# Side-chain swaps in a minibinder against a UPF0149 family protein

The target was a UPF0149 family protein from Gammaproteobacteria.

Target sequence: MTQAVDFEMLAMAQVDCLDAPSPSECHGQICGLLCGDAARDRIEALVDQWACDGQGRIDQDVVDLLRRLVIESQTALSGIELDFALLLPDDAAPLEARVGGLSEWTQGFLYGLIEAGMDWADAPDPLREVITDFAEIARLRGAGLTDEEDEQAYAELVEYVRVGALLMYAERVRLRDVGGGDPA

Starting binder sequence: MKGLVELFIMYIRDAYENGGDPEYIDKLLEEGMKSLEIYKRFAKREGIKFDEDLEKEFIELYNRVKR

Predicted complex (target, then binder):
Amino acid sequence: MTQAVDFEMLAMAQVDCLDAPSPSECHGQICGLLCGDAARDRIEALVDQWACDGQGRIDQDVVDLLRRLVIESQTALSGIELDFALLLPDDAAPLEARVGGLSEWTQGFLYGLIEAGMDWADAPDPLREVITDFAEIARLRGAGLTDEEDEQAYAELVEYVRVGALLMYAERVRLRDVGGGDPA
Amino acid sequence: MKGLVELFIMYIRDAYENGGDPEYIDKLLEEGMKSLEIYKRFAKREGIKFDEDLEKEFIELYNRVKR
């Protein structure tokens, strides 16, 4: 079985890709587009641009890896296992880097959600509240965070964002399928 | 933070009332309980009023659905 795309795998593959966001931001954008019900070919066109080096050449290995990440993300978001995971720096990385990754993931997610163009104004109030919380998490800075209380807070925020994305993905179907004739 | 708990209540009821996959419902219950505990810890840490009626509503649903 092929190994799932992880943070280090993508970081190493993208070392020469000057236009690529960080691995966490890439994954966030992909997931935001998926939650906003963006067409598959649109998402793939975006990730292909991230595989471009500074000389305009496309690194096909990076394209293949990013397109795998799109498929894996959609599978995880749609699965009944609820085992979707954020692509973040490894637990051995300093807390500052991990909080930065969470911030970047969440920034990317909100960007992708907006770019997909789905209208979230009719979403349930609790979901709109979660979207507002994501905007606050996207602004977090990891500088100066070092103790065990900060570690626990980070872990809780990661779970909040993970579950929030899963529920937004589930809600997209309601907004798409019901909005045509039966407002919630 | 309490928004996720409210959403889990909504989604668990919908799945249960419409005869959803029992395995999926079990996962929603597990994730909902985790979300409730995170909300409770967040409210205590930040000094925010904890919505005890919401907790009661989730626990009653949990016990009814889980068997």

All structures and changes in binding were predicted by computation, and none was measured.

## E31R

Binder E31, in helix 2, lay against target L82 and formed a salt bridge with target R162, close to the like-charged E159. Relative to the starting sequence, E31R made the predicted interaction far weaker. The variant could not be placed reliably on the target, leaving its contacts unknown. The charge reversal plausibly turned attraction to R162 into repulsion, and E31 was retained.

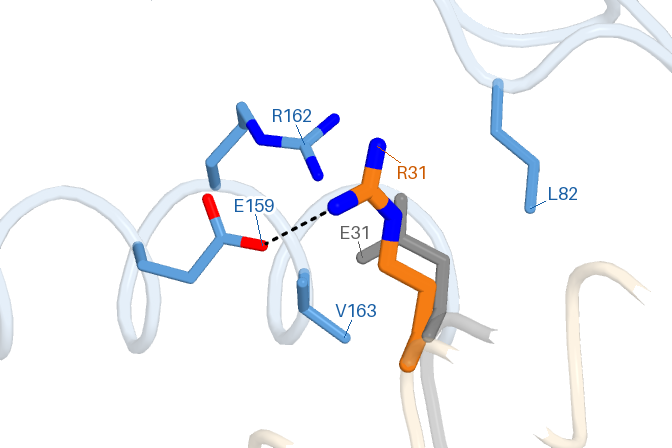
E31R with target L82, E159, R162 and V163, showing the old side chain in gray, the new one in orange and target residues in blue. Here and below, any dashes link polar atoms that lie close in one sampled model; the description keeps to bonds found in a majority of the models.

## E6K

Binder E6, in helix 1, rested on target P126 near the negative charge of target E129. After E6K, modelled binding fell below that of the parent sequence. K6 kept the proline contact and formed a salt bridge with E129, while binder M10 also reached P126. These apparently favorable contacts did not explain the decline, and the swap was dropped.

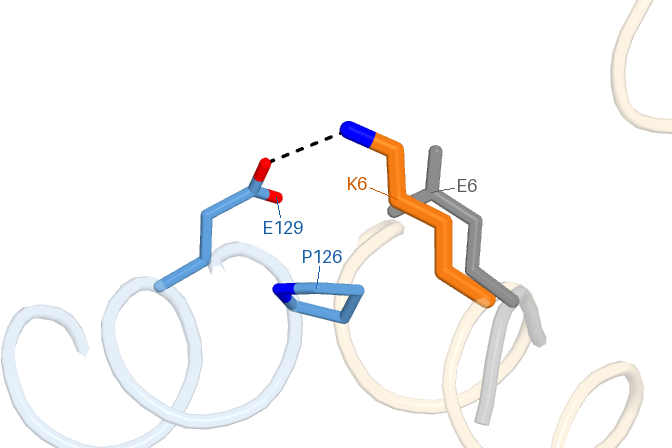
E6K beside target P126 and E129.

## Y11F

Binder Y11, in helix 1, contacted target L167 and hydrogen-bonded to target E171. In the Y11F variant, predicted recognition of the target improved over the parent sequence. F11 gave up the hydrogen bond but lay against target L167, A170 and E171. Removing the hydroxyl may have let the ring settle more closely onto this helical surface. Y11F was carried forward.

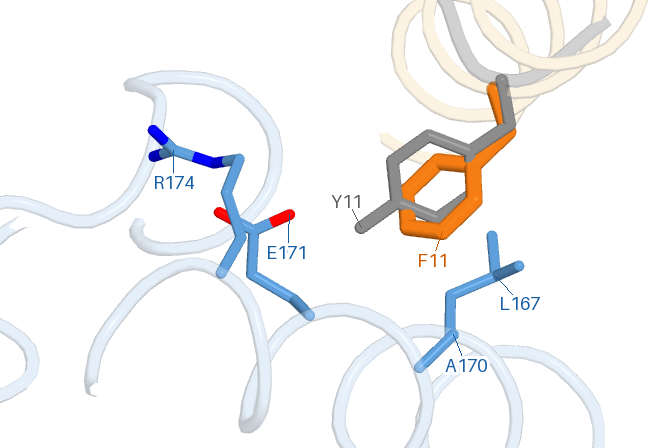
Y11F with target L167, A170, E171 and R174.

## G3A

Binder G3, in helix 1, only grazed target P126, E129 and V130. Relative to the parent sequence, G3A strengthened the computed interaction. A3 made fuller contact with P126 and E129. Its methyl group may have filled a small gap, and alanine generally favors a helix more than glycine does. G3A joined Y11F in the parent sequence.

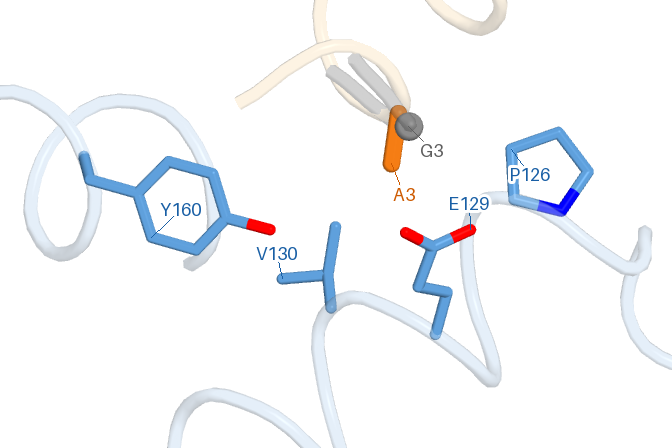
G3A with target P126, E129, V130 and Y160.

## L28R

Binder L28, in helix 2, had only marginal contact with target L82. After L28R, predicted binding dropped far below that of the parent sequence. R28 found no consistent partner on the target, and binder E23 no longer lay near target E81. So large an effect suggested that the leucine helped support the binder's fold or its seating, in a space unsuited to a charge. The swap was discarded.

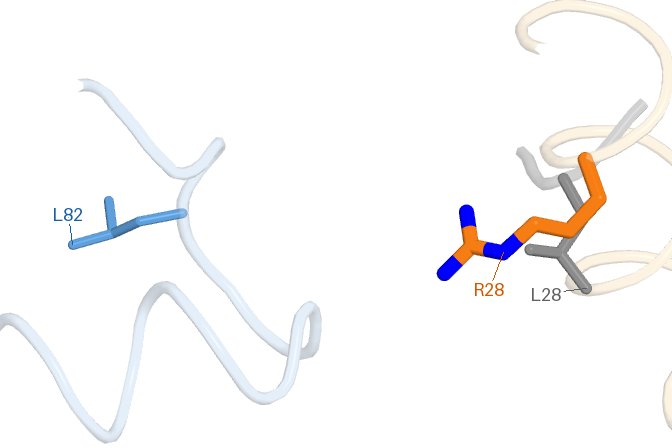
L28R beside target L82.

## F8L/K27R

Binder F8, in helix 1, touched target V163 and L167, while binder K27, in helix 2, lay against target loop residues E81 and L82. In the F8L/K27R variant, modelled recognition was better than in the parent sequence.

Both new residues kept the same partners. Binder M10 gained contact with target P126, and target L82 gained binder Y24 while losing binder E31. A smaller hydrophobic residue or the broader arginine tip may have adjusted how the helices sat, but neither swap was tested alone. Both were carried forward.

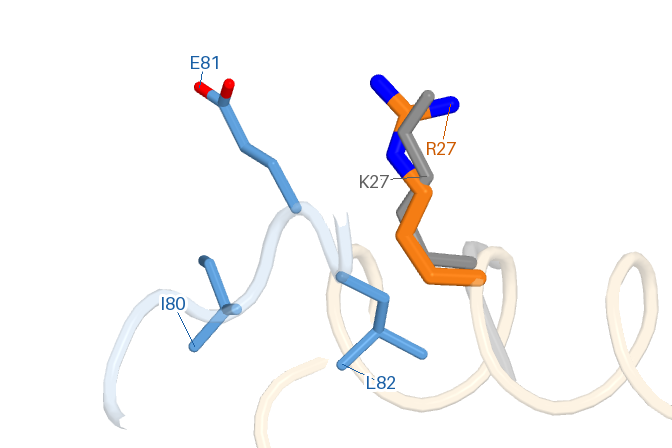
K27R with target I80, E81 and L82.

## L7K/R45Y

Binder L7, in helix 1, occupied a nonpolar patch formed by target P126, L127 and L167. Binder R45, in helix 2, touched target E149 and formed a salt bridge with target E156. Relative to the parent sequence, L7K/R45Y greatly weakened the predicted interaction.

K7 paired with target E171 but lost L127, and Y45 made no lasting target contact. Binder M1 gained a backbone hydrogen bond to target D133, while binder M10 lost target P124. Placing a charge in the nonpolar patch, removing the E156 salt bridge, or both could have been responsible. Neither swap was kept.

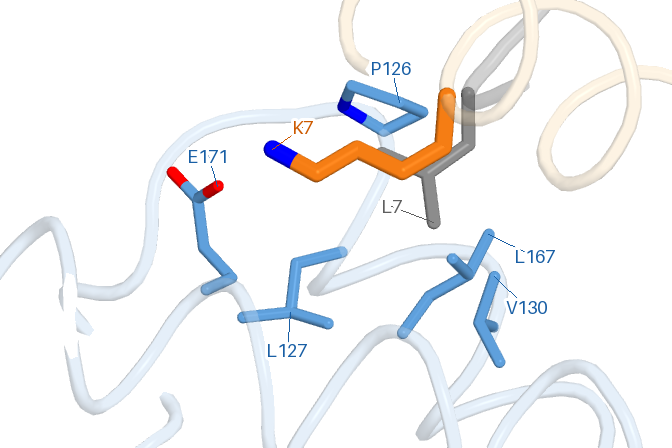
L7K with target P126, L127, V130, L167 and E171.

## E6K/M10F

In helix 1, binder E6 sat against target P126 near E129, and binder M10 touched target P124 and P126. After E6K/M10F, computed binding stayed about level with the parent sequence.

K6 again formed a salt bridge with E129. F10 kept P124 and exchanged P126 for target R174, and binder L7 also reached P124. Because E6K alone had been unfavorable, M10F may have offset it, although the parent sequence had changed in between. The pair was not adopted.

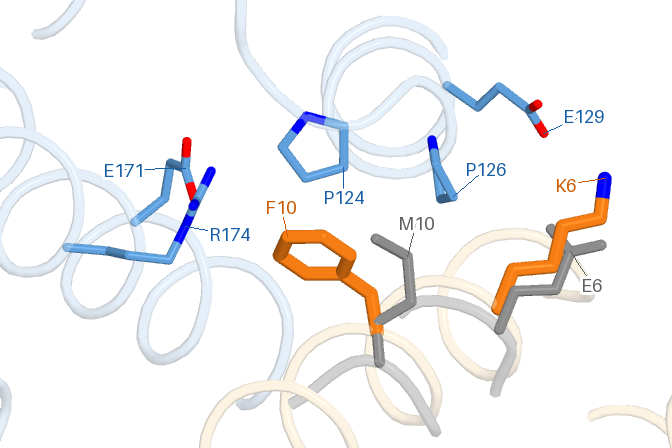
E6K/M10F with target P124, P126, E129, E171 and R174.

## A3G

A3G removed the methyl group from binder A3, which contacted target P126 and E129. In this variant, predicted recognition was about equal to that of the parent sequence. G3 made a backbone hydrogen bond to E129, binder M1 made one to target D133, and binder L4 reached target V130. These contacts may have compensated for the lost packing, suggesting that alanine's earlier advantage depended on the surrounding sequence. A3 was retained.

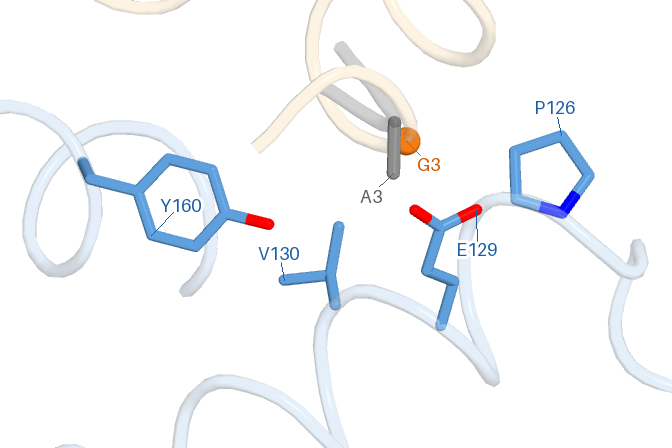
A3G with target P126, E129, V130 and Y160.

## L7Y

Binder L7 lay against target P126, L127 and L167. Relative to the parent sequence, L7Y left the modelled interaction essentially unchanged.

Y7 kept L127 and L167, exchanged P126 for target P124, and touched and hydrogen-bonded to target E171. Binder L4 gained target V130, and binder R27 formed a salt bridge with target E81, but binder L8 and F11 lost target V163 and E171, respectively. The ring apparently preserved the nonpolar packing, with gains and losses roughly cancelling. L7 stayed in place.

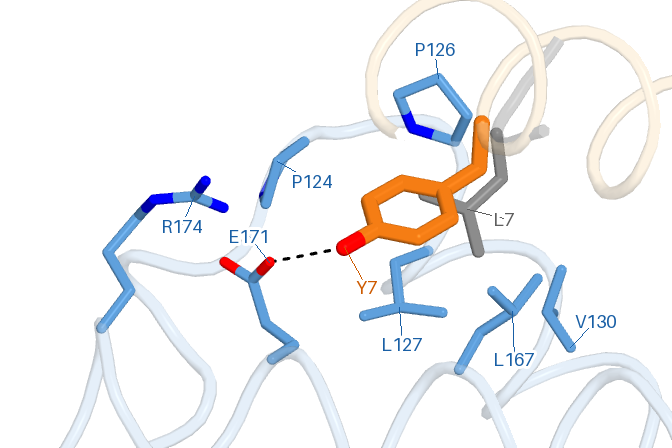
L7Y with target P124, P126, L127, L167 and E171.

## E23Y

Binder E23, in helix 2, touched target I80 near the like-charged target E81. After E23Y, predicted binding moved neither clearly up nor down from the parent sequence. Y23 rested against both loop residues with no opposing charge, which suggested that the original repulsion had cost little, perhaps because water screened it. The swap was not carried forward.

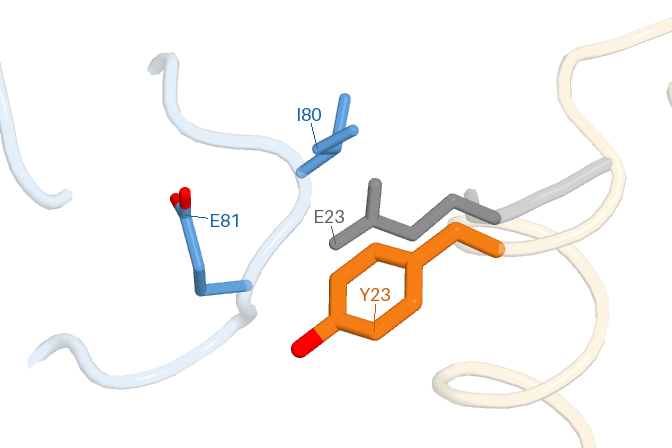
E23Y beside target I80 and E81.

## L28R in the F8L/K27R background

In the parent sequence as it now stood, binder L28 made clear contact with target L82. In the L28R variant, computed recognition was far poorer. R28 only brushed target L166 and L167. Binder Y24 lost target I80 and L82, and binder R27 lost target E81, although binder E31 gained target V163. The arginine probably displaced helix 2 from the target loop, consistent with the earlier L28R result. Leucine was retained.

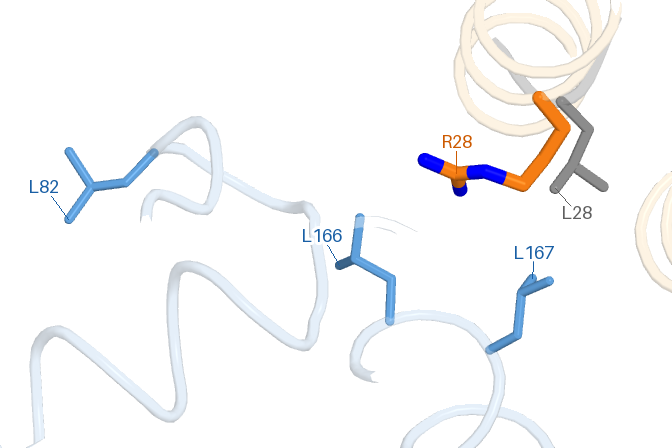
L28R with target L82, L166 and L167.

## F11L/E31L

Binder F11 covered target L167, A170 and E171, while binder E31 paired with target R162 near E159. Relative to the parent sequence, F11L/E31L made the predicted interaction much weaker.

L11 reached only L167. L31 touched target L82 and V163 but could not form the salt bridge, and binder L8 lost V163. Both the reduced reach at position 11 and the missing charge pair were plausible causes, and this variant could not separate them. Both swaps were dropped.

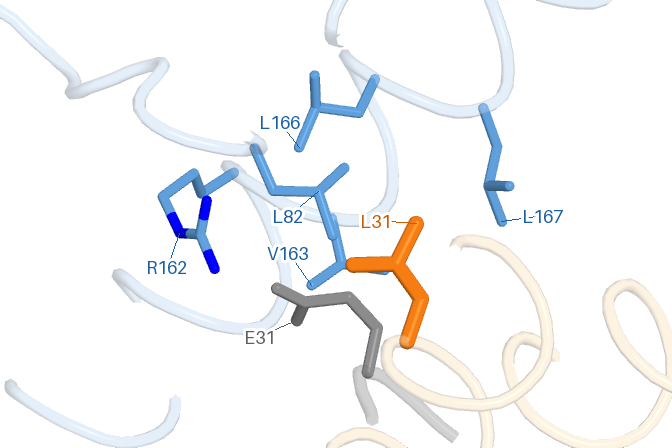
E31L with target L82, R162, V163, L166 and L167.

## F11K

F11K replaced the binder ring that lay across target L167, A170 and E171. After this swap, modelled binding declined from that of the parent sequence. K11 had only glancing contact with L167 and A170 and formed no salt bridge with E171. A flexible, charged chain seemed a poor substitute for a broad nonpolar face, and F11 was kept.

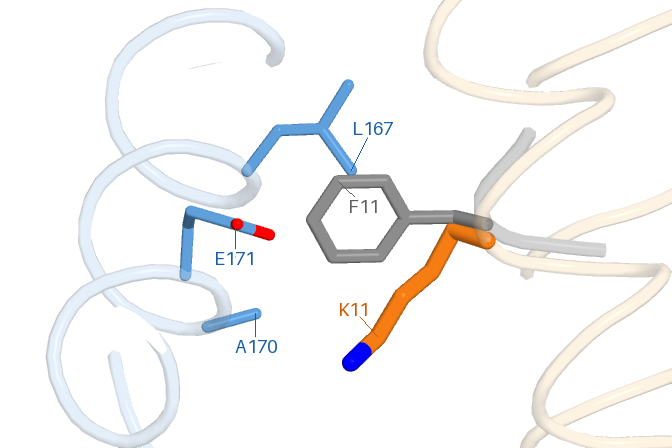
F11K with target L167, A170 and E171.

## L7Q/K34W

Binder L7 contacted target P126, L127 and L167. Binder K34, in helix 2, formed a salt bridge with target E159 near the like-charged R162. In the L7Q/K34W variant, predicted recognition was poorer than in the parent sequence.

Q7 kept L127 and L167 and exchanged P126 for target P124, while W34 had no stable target contact. Binder R27 gained a salt bridge with target E81, and binder F11 lost target E171. The cost may have come from a polar amide in the nonpolar patch, the lost E159 pairing, or both. Neither swap was adopted.

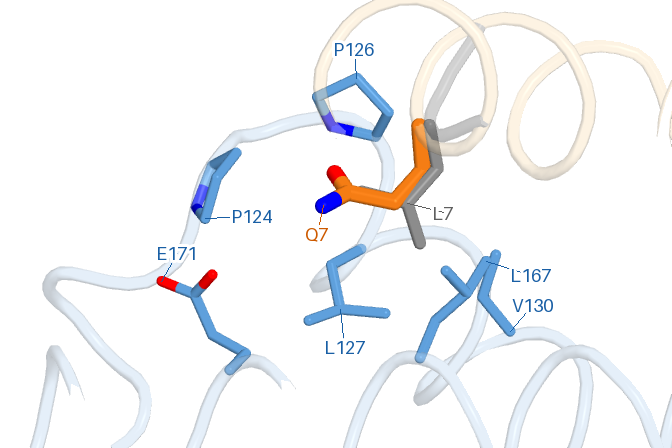
L7Q with target P124, P126, L127, L167 and E171.

## G3A/F8L/Y11F/K27R

The best design overall carried G3A/F8L/Y11F/K27R. Its predicted binding was far better than that of the starting sequence, and its interface was modelled with confidence.

Final binder sequence: MKALVELLIMFIRDAYENGGDPEYIDRLLEEGMKSLEIYKRFAKREGIKFDEDLEKEFIELYNRVKR

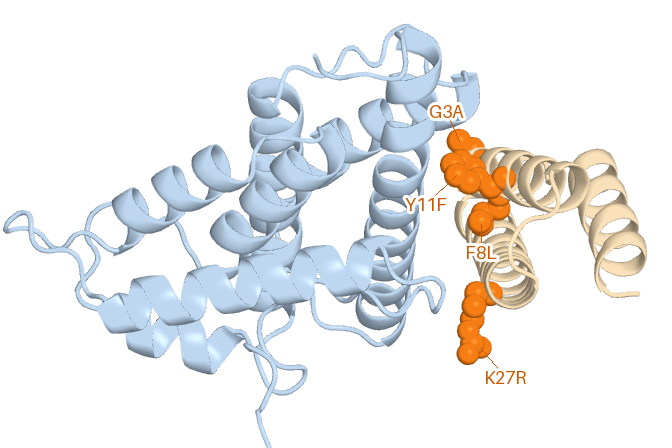
The final complex, with the target in pale blue, the binder in pale orange and the G3A/F8L/Y11F/K27R side chains as orange spheres.

The predictions favored a largely nonpolar face on binder helix 1, with L4, L7, L8, M10 and F11 covering target P124, P126, L127, Y160, V163, L167 and A170. Position 11 was better served by phenylalanine than by tyrosine or lysine. Position 7 accepted leucine or tyrosine, and alanine at position 3 matched or outperformed glycine. L8 and R27 were supported only as a pair.

On helix 2, the favored design placed binder Y24, R27 and L28 against the target loop from I80 to L82, while position 23 tolerated glutamate or tyrosine. Farther along, it matched charges, pairing binder E31 with target R162, binder K34 with target E159, and binder R41 and R45 with target E156.

The predictions argued against arginine at binder positions 28 and 31 and lysine at position 11. Less directly, since the swaps came in pairs, they disfavored lysine or glutamine at position 7, leucine at position 11, and uncharged replacements for E31, K34 or R45. Added salt bridges, as with E6K, were not enough to improve predicted binding, which favored close nonpolar packing with the existing charge pairs intact.